The surface that the nanobody covered on its target, an ABM domain-containing protein from Alphaproteobacteria, consisted of a helical stretch, neighboring β-strands and a small piece of loop. It mixed acidic, basic and amide side chains with aliphatic and aromatic ones.

Target sequence: MVVVVFEFIVNKNRDKDYFLEVEKLQNEIENAKGFISVARFVNKSTPGYYVSISSWEDEESVNRWHKNSKHIIAQNLGKKEIFSSFRIRVANVIRDYSDKKPREE

Starting nanobody (VHH): QVQLQESGGGLVQSGGSLRLSCAASRNISSFDALGWYRQAPGNQRELVASINSNGYTKYVDSVKGRFTISRDIAENTVYLQMNSLNPEDTAVYYCKGSAFEDGIQYFYWGKGTQVTVSS

This is the structural model for those sequences.
């Protein structure tokens, strides 16, 4: 299992534009081969600072998704100027614990 | 508990119109985005239209100029006006809401309403 941590800053007054773009990305990611789950967060103390944490079956699935989505990210950063910055970390999961059953119900 | 309930689906002839409604159990202005999705048999679910809390809209190219998403905050309802329908618009239509609540994004889905366009 591979986890992707995507941190990004949305430009002032562009959050609502970002929310529209997220709807398209959400539909595409839910249908991506090897996708497991995604959770998105906003920093309550730093408006415009978002984190997405996605889980994937393997690194190949992540690489395929990143190739398919990179032009959307470039548009949001460049032409549309929705993002000001971002950081992506891709990591193997060494251990996975839970007090709940987040993978099934 | 948030509930979304679609209505207004049915059978319509090609070239006809339908208006879908999505009633929400909570204030619709509290969502960061609301939208309509559709799924035809054997296909992936696709975004049709979305609206943000400022009233700005986005459409998939295949429905631009034919479909209009709108909302009525007083009635707590989101609408999809579908004009110039063709058989390719036949699908189950779902209402979806998304919101950040205490810094975490949540999604809320309706159960769907069937739209069938006959030739």
């Amino acid at each position: 299992m591979v986890v992707v941590v995507f941190e990004f800053i949305v430009n002032k007054n562009r959050d609502k534009d970002y929310f529209l773009e997220v709807e398209k990305l959400q539909n595409e990611i839910e249908n991506a081969k090897g996708f497991i789950s995604v959770a998105r967060f906003v920093n309550k103390s730093t408006p415009g600072y978002y984190v997405s944490i996605s889980s994937w079956e393997d690194e190949e699935s992540v690489n395929r998704w990143h190739k398919n989505s990179k032009h959307i990210i470039a548009q949001n950063l460049g032409k549309k100027e929705i993002f000001s910055s971002f950081r992506i970390r891709v990591a193997n999961v060494i251990r996975d614990y839970s007090d709940k059953k987040p993978r099934e119900e | 508990q948030v509930q979304l309930q679609e209505s207004g689906g049915g059978l319509v002839q090609s070239g006809g119109s339908l208006r879908l409604s999505c009633a929400a159990s909570r204030n619709i202005s509290s969502f960061d985005a609301l939208g309509w999705y559709r799924q035809a048999p054997g296909n992936q679910r696709e975004l049709v239209a979305s609206i943000n809390s400022n009233g700005y809209t986005k459409y998939v190219d295949s429905v631009k100029g034919r479909f209009t998403i709108s909302r009525d905050i007083a009635e707590n309802t989101v609408y999809l006006q579908m004009n110039s329908l063709n058989p390719e618009d036949t699908a189950v239509y779902y209402c979806k809401g998304s919101a950040f609540e205490d810094g975490i994004q949540y999604f809320y889905w309706g159960k769907g309403t069937q739209v069938t366009v006959s030739s």

Every structure and outcome here is a computed prediction, reflecting how a model judged the interface, and none was measured. Residues are numbered sequentially along each chain, not by an antibody scheme. Each trial was made from the best design so far and compared with it. The first to hold that place was the starting nanobody, which the model could not position on the target with confidence.

## Trial 1: Ile51

I51L, in the binder's CDR2, ranked worse than the starting design. Leucine has the same size as isoleucine but branches one carbon farther from the backbone. Neither version had a reliable placement on the target, so no contact could explain the difference, and Ile51 stayed.

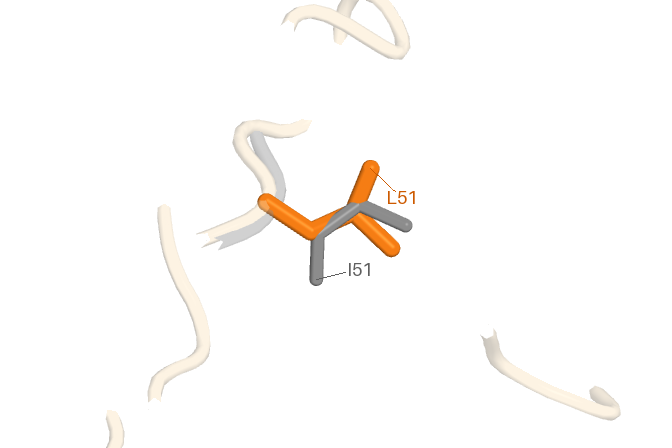
Close-up of I51L, with the old side chain in gray and the new one in orange; target residues, blue in these close-ups, are too distant to be drawn here. These views use one predicted model apiece and draw its polar contacts as dashes; only those that persist from model to model count as bonds in the text.

## Trial 2: Ser50

The calculation disfavored S50D. This mutation replaced a small, neutral hydroxyl side chain in CDR2 with a carboxylate, which is costly to bury without a partner. Whether that mattered could not be told, because the binder's position remained uncertain. Ser50 was kept.

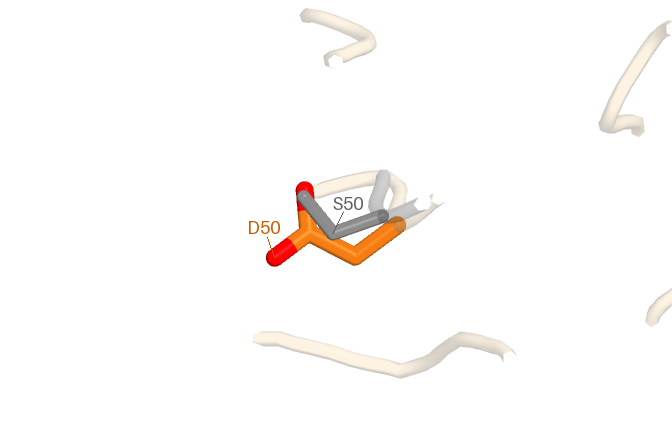
Close-up of S50D, with no target residue near enough to be drawn.

## Trial 3: Ser53

S53A ranked lower than the starting design. Alanine removed a hydroxyl from CDR2, and with it the side chain's capacity to form hydrogen bonds. With no dependable pose before or after, the loss could not be traced to a particular bond. The serine remained.

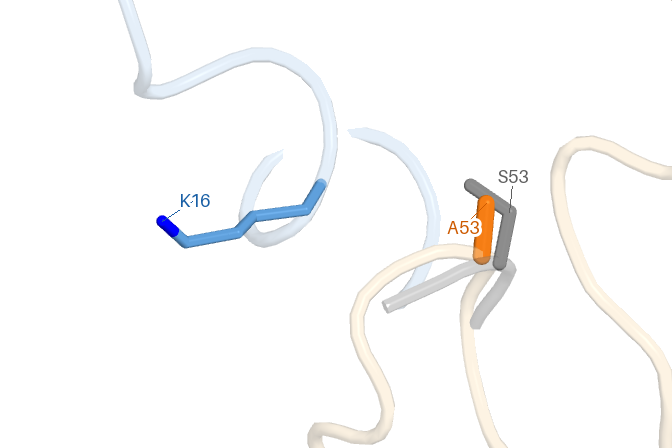
Close-up of S53A with the target's Lys16.

## Trial 4: Phe100

With F100S, in CDR3, the design ranked worse. A large aromatic ring gave way to a small polar group, leaving much less nonpolar surface available for burial. That was a plausible cost, though neither complex was defined well enough to show it, and the mutation was dropped.

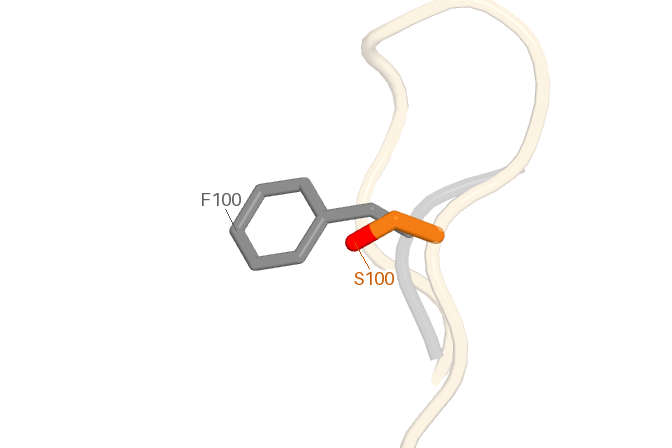
Close-up of F100S, with no target residue within drawing distance.

## Trial 5: Ser53 and Ser98

The pair S53T/S98R was disfavored by the calculation. It added a methyl group in CDR2 and a long, positively charged side chain in CDR3. The placement was still unresolved, and neither mutation was tested alone, so their effects could not be separated. Both serines were retained.

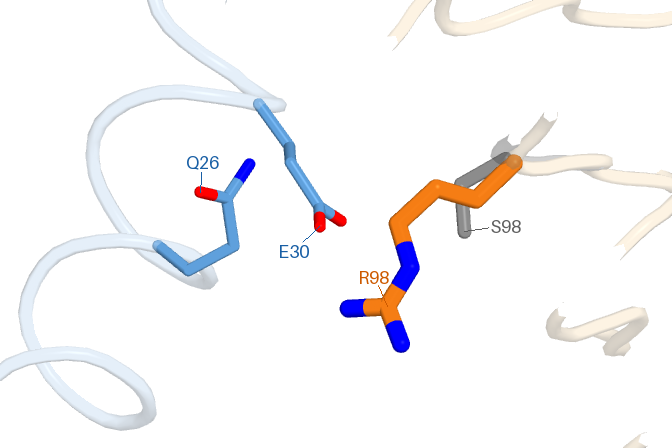
Close-up of S98R with the target's Gln26 and Glu30.

## Trial 6: Ala33

A33Y ranked below the starting design. Tyrosine often serves well in antibody binding sites, but here it asked for far more room in CDR1 than alanine had needed. Crowding was only a possibility, since no trustworthy pose emerged. Ala33 stayed.

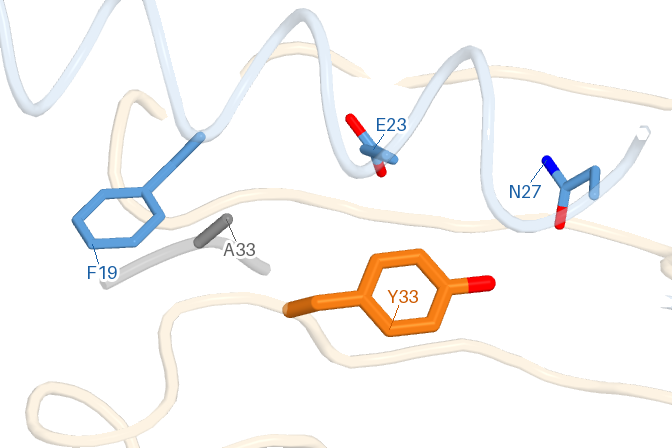
Close-up of A33Y with the target's Phe19, Glu23 and Asn27.

## Trial 7: Phe100

F100W also ranked worse. Tryptophan preserved the aromatic character of this CDR3 position while enlarging the ring system, yet the complex remained undetermined. Both a smaller and a larger residue had now fallen behind phenylalanine, for reasons no contact could reveal. The starting nanobody was still the best design so far.

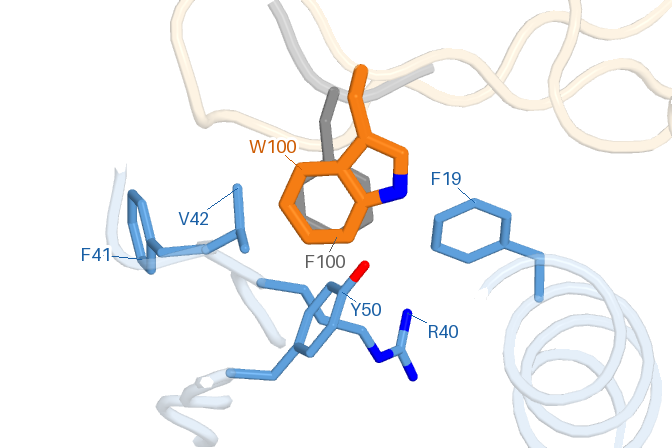
Close-up of F100W with the target's Phe19, Arg40, Phe41, Val42 and Tyr50.

## Trial 8: Lys58

K58D ranked far better and became the best design so far. With this charge reversal in CDR2, the model placed the nanobody confidently for the first time. The binder's Asp58 lay against the target's Lys24, on the helix, and formed a salt bridge with it.

In the same arrangement, the original lysine would have brought one positive charge toward another. The likely explanation was therefore that a single mutation had both removed a repulsion and supplied an attraction. Asp58 was carried forward.

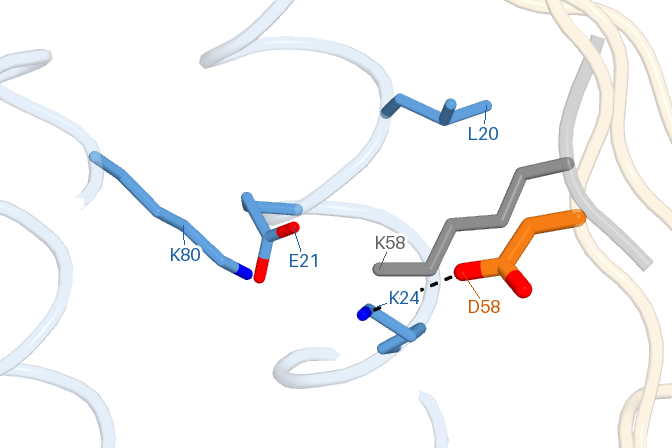
Close-up of K58D with the target's Leu20, Glu21, Lys24 and Lys80.

## Trial 9: Tyr56

The calculation favored Y56E, which was adopted. The binder's Tyr56, in CDR2, had only grazed the target's Asp17 and Leu20, so little packing was given up. Its replacement, Glu56, sat close to Asp17, a pairing of like charges that would ordinarily be unfavorable. The contacts did not explain the improvement.

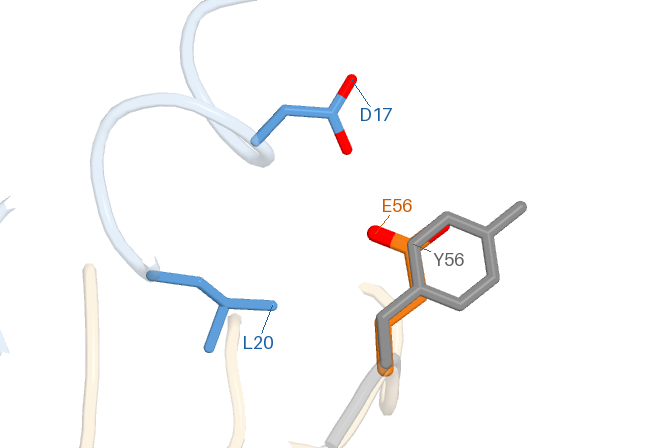
Close-up of Y56E with the target's Asp17 and Leu20.

## Trial 10: Phe100

F100Y ranked far lower than the best design so far. The binder's Phe100 had nestled among the target's Phe19, Arg40, Phe41, Val42 and Tyr50, bridging the helix and the strands. Tyr100 retained only a glancing contact with Arg40.

The two residues differ by one hydroxyl at the tip of the ring. This suggested a snug, largely nonpolar site with no room or hydrogen-bond partner for that group. Such a site would also fit the earlier results, with serine too small and tryptophan too large, although those trials lacked a reliable pose. Phe100 was kept.

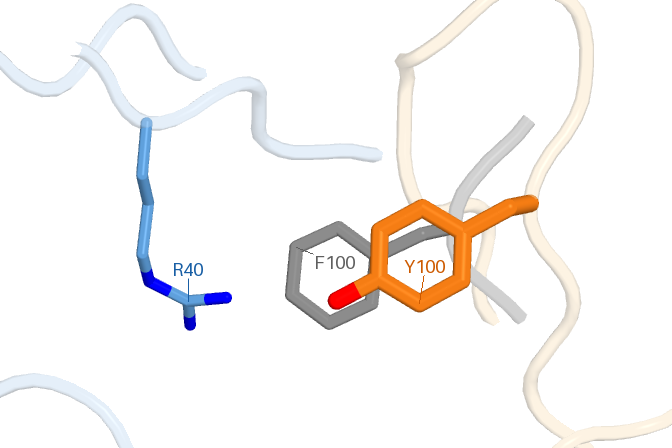
Close-up of F100Y with the target's Arg40.

## Trial 11: Phe100 and Phe107

F100Y/F107Q was strongly disfavored by the calculation. Before the mutations, the binder's Phe100 had occupied its site between helix and strands, while Phe107, also in CDR3, had rested on the target's Gln26. Afterward the model could no longer settle on a pose. F100Y had been damaging by itself, so this trial could not establish the share of F107Q. Neither was retained.

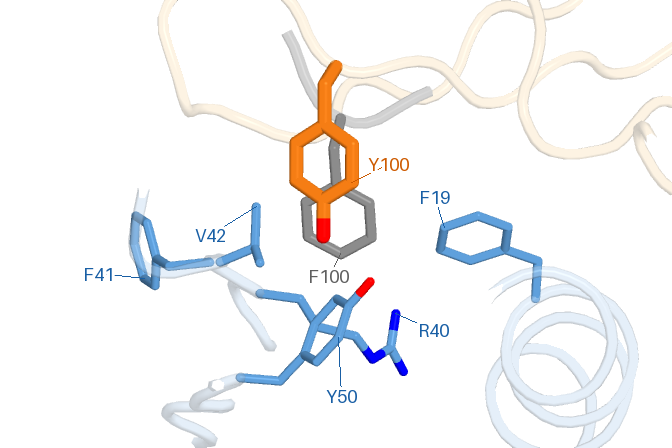
Close-up of F100Y in the double mutant, laid onto the earlier design's pose, with the target's Phe19, Arg40, Phe41, Val42 and Tyr50.

## Trial 12: Phe107

On its own, F107Q ranked far worse. The packing of the binder's Phe107 on the target's Gln26 had looked modest, yet the confident placement disappeared with the ring. Glutamine could in principle hydrogen-bond to Gln26, but it lacks a broad, rigid face to pack against it. The ring may also have helped hold CDR3 in shape. Phe107 stayed.

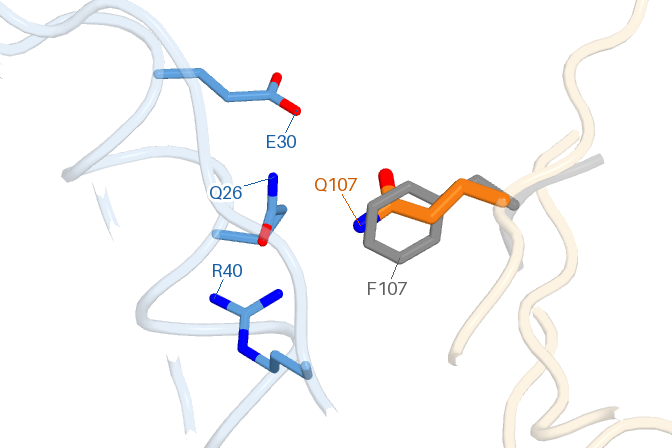
Close-up of F107Q with the target's Gln26, Glu30 and Arg40.

## Trial 13: Asn52

N52R left the design ranked much lower. The binder's Asn52, in CDR2, had made a hydrogen bond to the backbone of the target's Lys16 and had packed against Leu20. With arginine, no dependable pose remained. A bond to the backbone requires close approach at the proper distance, and arginine was probably too long to reproduce it. The asparagine was retained.

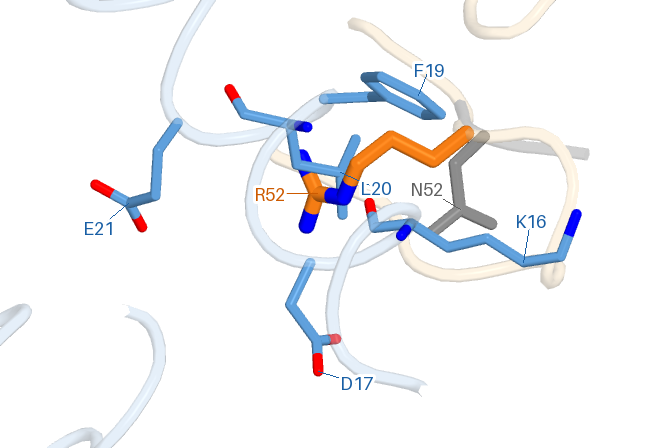
Close-up of N52R, laid onto the earlier design's pose, with the target's Lys16, Asp17, Phe19, Leu20 and Glu21.

## Trial 14: Gly103

The calculation heavily disfavored G103R. The binder's Gly103, in CDR3, had shared a main-chain hydrogen bond with the target's Val42, a strand residue, and the mutant could not be placed reliably. Arginine has the same backbone groups, so the likelier problem was its bulk or the loss of conformations open only to glycine. Its positive charge may also have been unwelcome near the target's Lys44. Gly103 was kept.

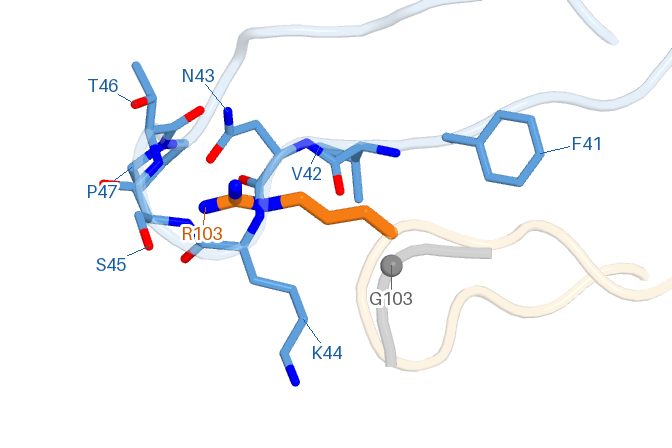
Close-up of G103R, laid onto the earlier design's pose, with the target's residues Phe41 through Pro47.

## Trial 15: Ala33

A33K ranked far worse than the best design so far. The binder's Ala33 had packed on the target's Glu23, so a lysine might have seemed well placed for a salt bridge. Instead, the binder's position became uncertain. Together with the result for tyrosine, this suggested a space too confined for a large side chain, even one of complementary charge. The mutation was discarded.

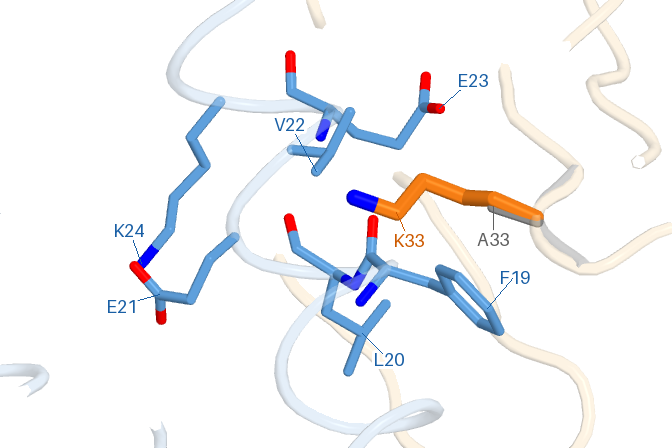
Close-up of A33K, laid onto the earlier design's pose, with the target's residues Phe19 through Lys24.

## Trial 16: Ala33 and Ile51

A33V/I51T ranked higher, and both mutations were kept. The binder's Val33 preserved the contact with the target's Glu23 and also reached Phe19. Thr51 brushed the target's Leu20 as lightly as Ile51 had. Elsewhere, the binder's Asp58 regained packing on Lys24 and its Lys96 came to rest on Glu23, while its Ser50 lost contact with Glu23.

Valine may have filled a small gap that could not hold tyrosine or lysine. Neither mutation was tested alone, however, so the gain belonged to the pair.

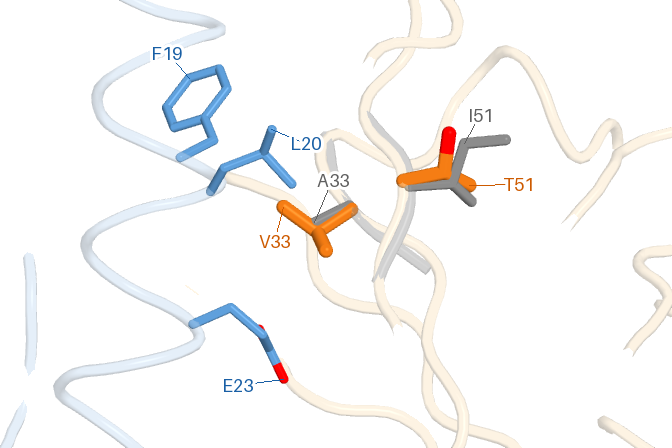
Close-up of A33V/I51T with the target's Phe19, Leu20 and Glu23.

## The resulting design

The best design overall carried A33V/I51T/Y56E/K58D. It ranked far better than the starting nanobody and had a confidently predicted interface.

Final sequence: QVQLQESGGGLVQSGGSLRLSCAASRNISSFDVLGWYRQAPGNQRELVASTNSNGETDYVDSVKGRFTISRDIAENTVYLQMNSLNPEDTAVYYCKGSAFEDGIQYFYWGKGTQVTVSS

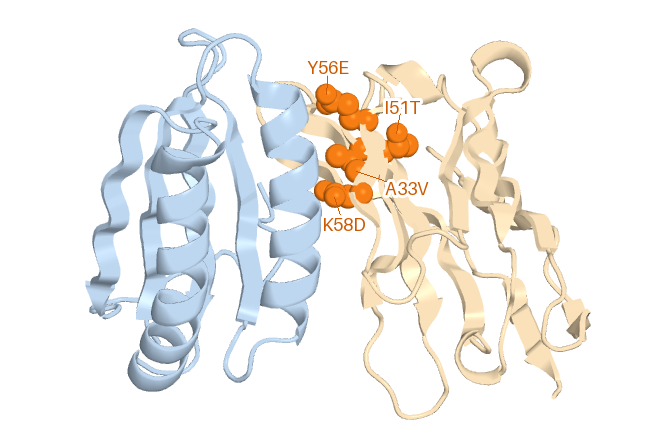
The whole final complex, with the target in pale blue, the binder in pale orange and the side chains that differ from the start as orange spheres.

## What the target wanted from a binder

Along the target's helix, the predictions favored well-placed charges and compact side chains. The largest gain came from an aspartate at binder position 58, opposite the target's Lys24. The binder's Asn52 suited the close approach to the Lys16 backbone, and a small nonpolar residue suited position 33, with valine favored in combination with Thr51. Glu56 was favored too, though without a structural explanation.

Around the strands and the adjoining helix, the predictions favored an exact fit from CDR3: phenylalanine at 100 in the site lined by the target's Phe19, Arg40, Phe41, Val42 and Tyr50, glycine at 103 against Val42, and phenylalanine at 107 on Gln26.

The final model also showed interactions whose individual worth was not tested. The target's Glu23 took hydrogen bonds from the binder's Tyr37 and Ser98 and formed a salt bridge with its Lys96. The binder's Asp102 paired with the target's Lys44, its Gln105 hydrogen-bonded to Arg40, and its framework residues Arg45 and Leu47 made backbone hydrogen bonds to Asn31 and Asn27, respectively.

The calculation argued against a lysine facing the target's Lys24, long basic side chains at binder positions 33, 52 and 103, and glutamine in place of Phe107. It also disfavored every replacement tried for Phe100, even the addition of a single hydroxyl.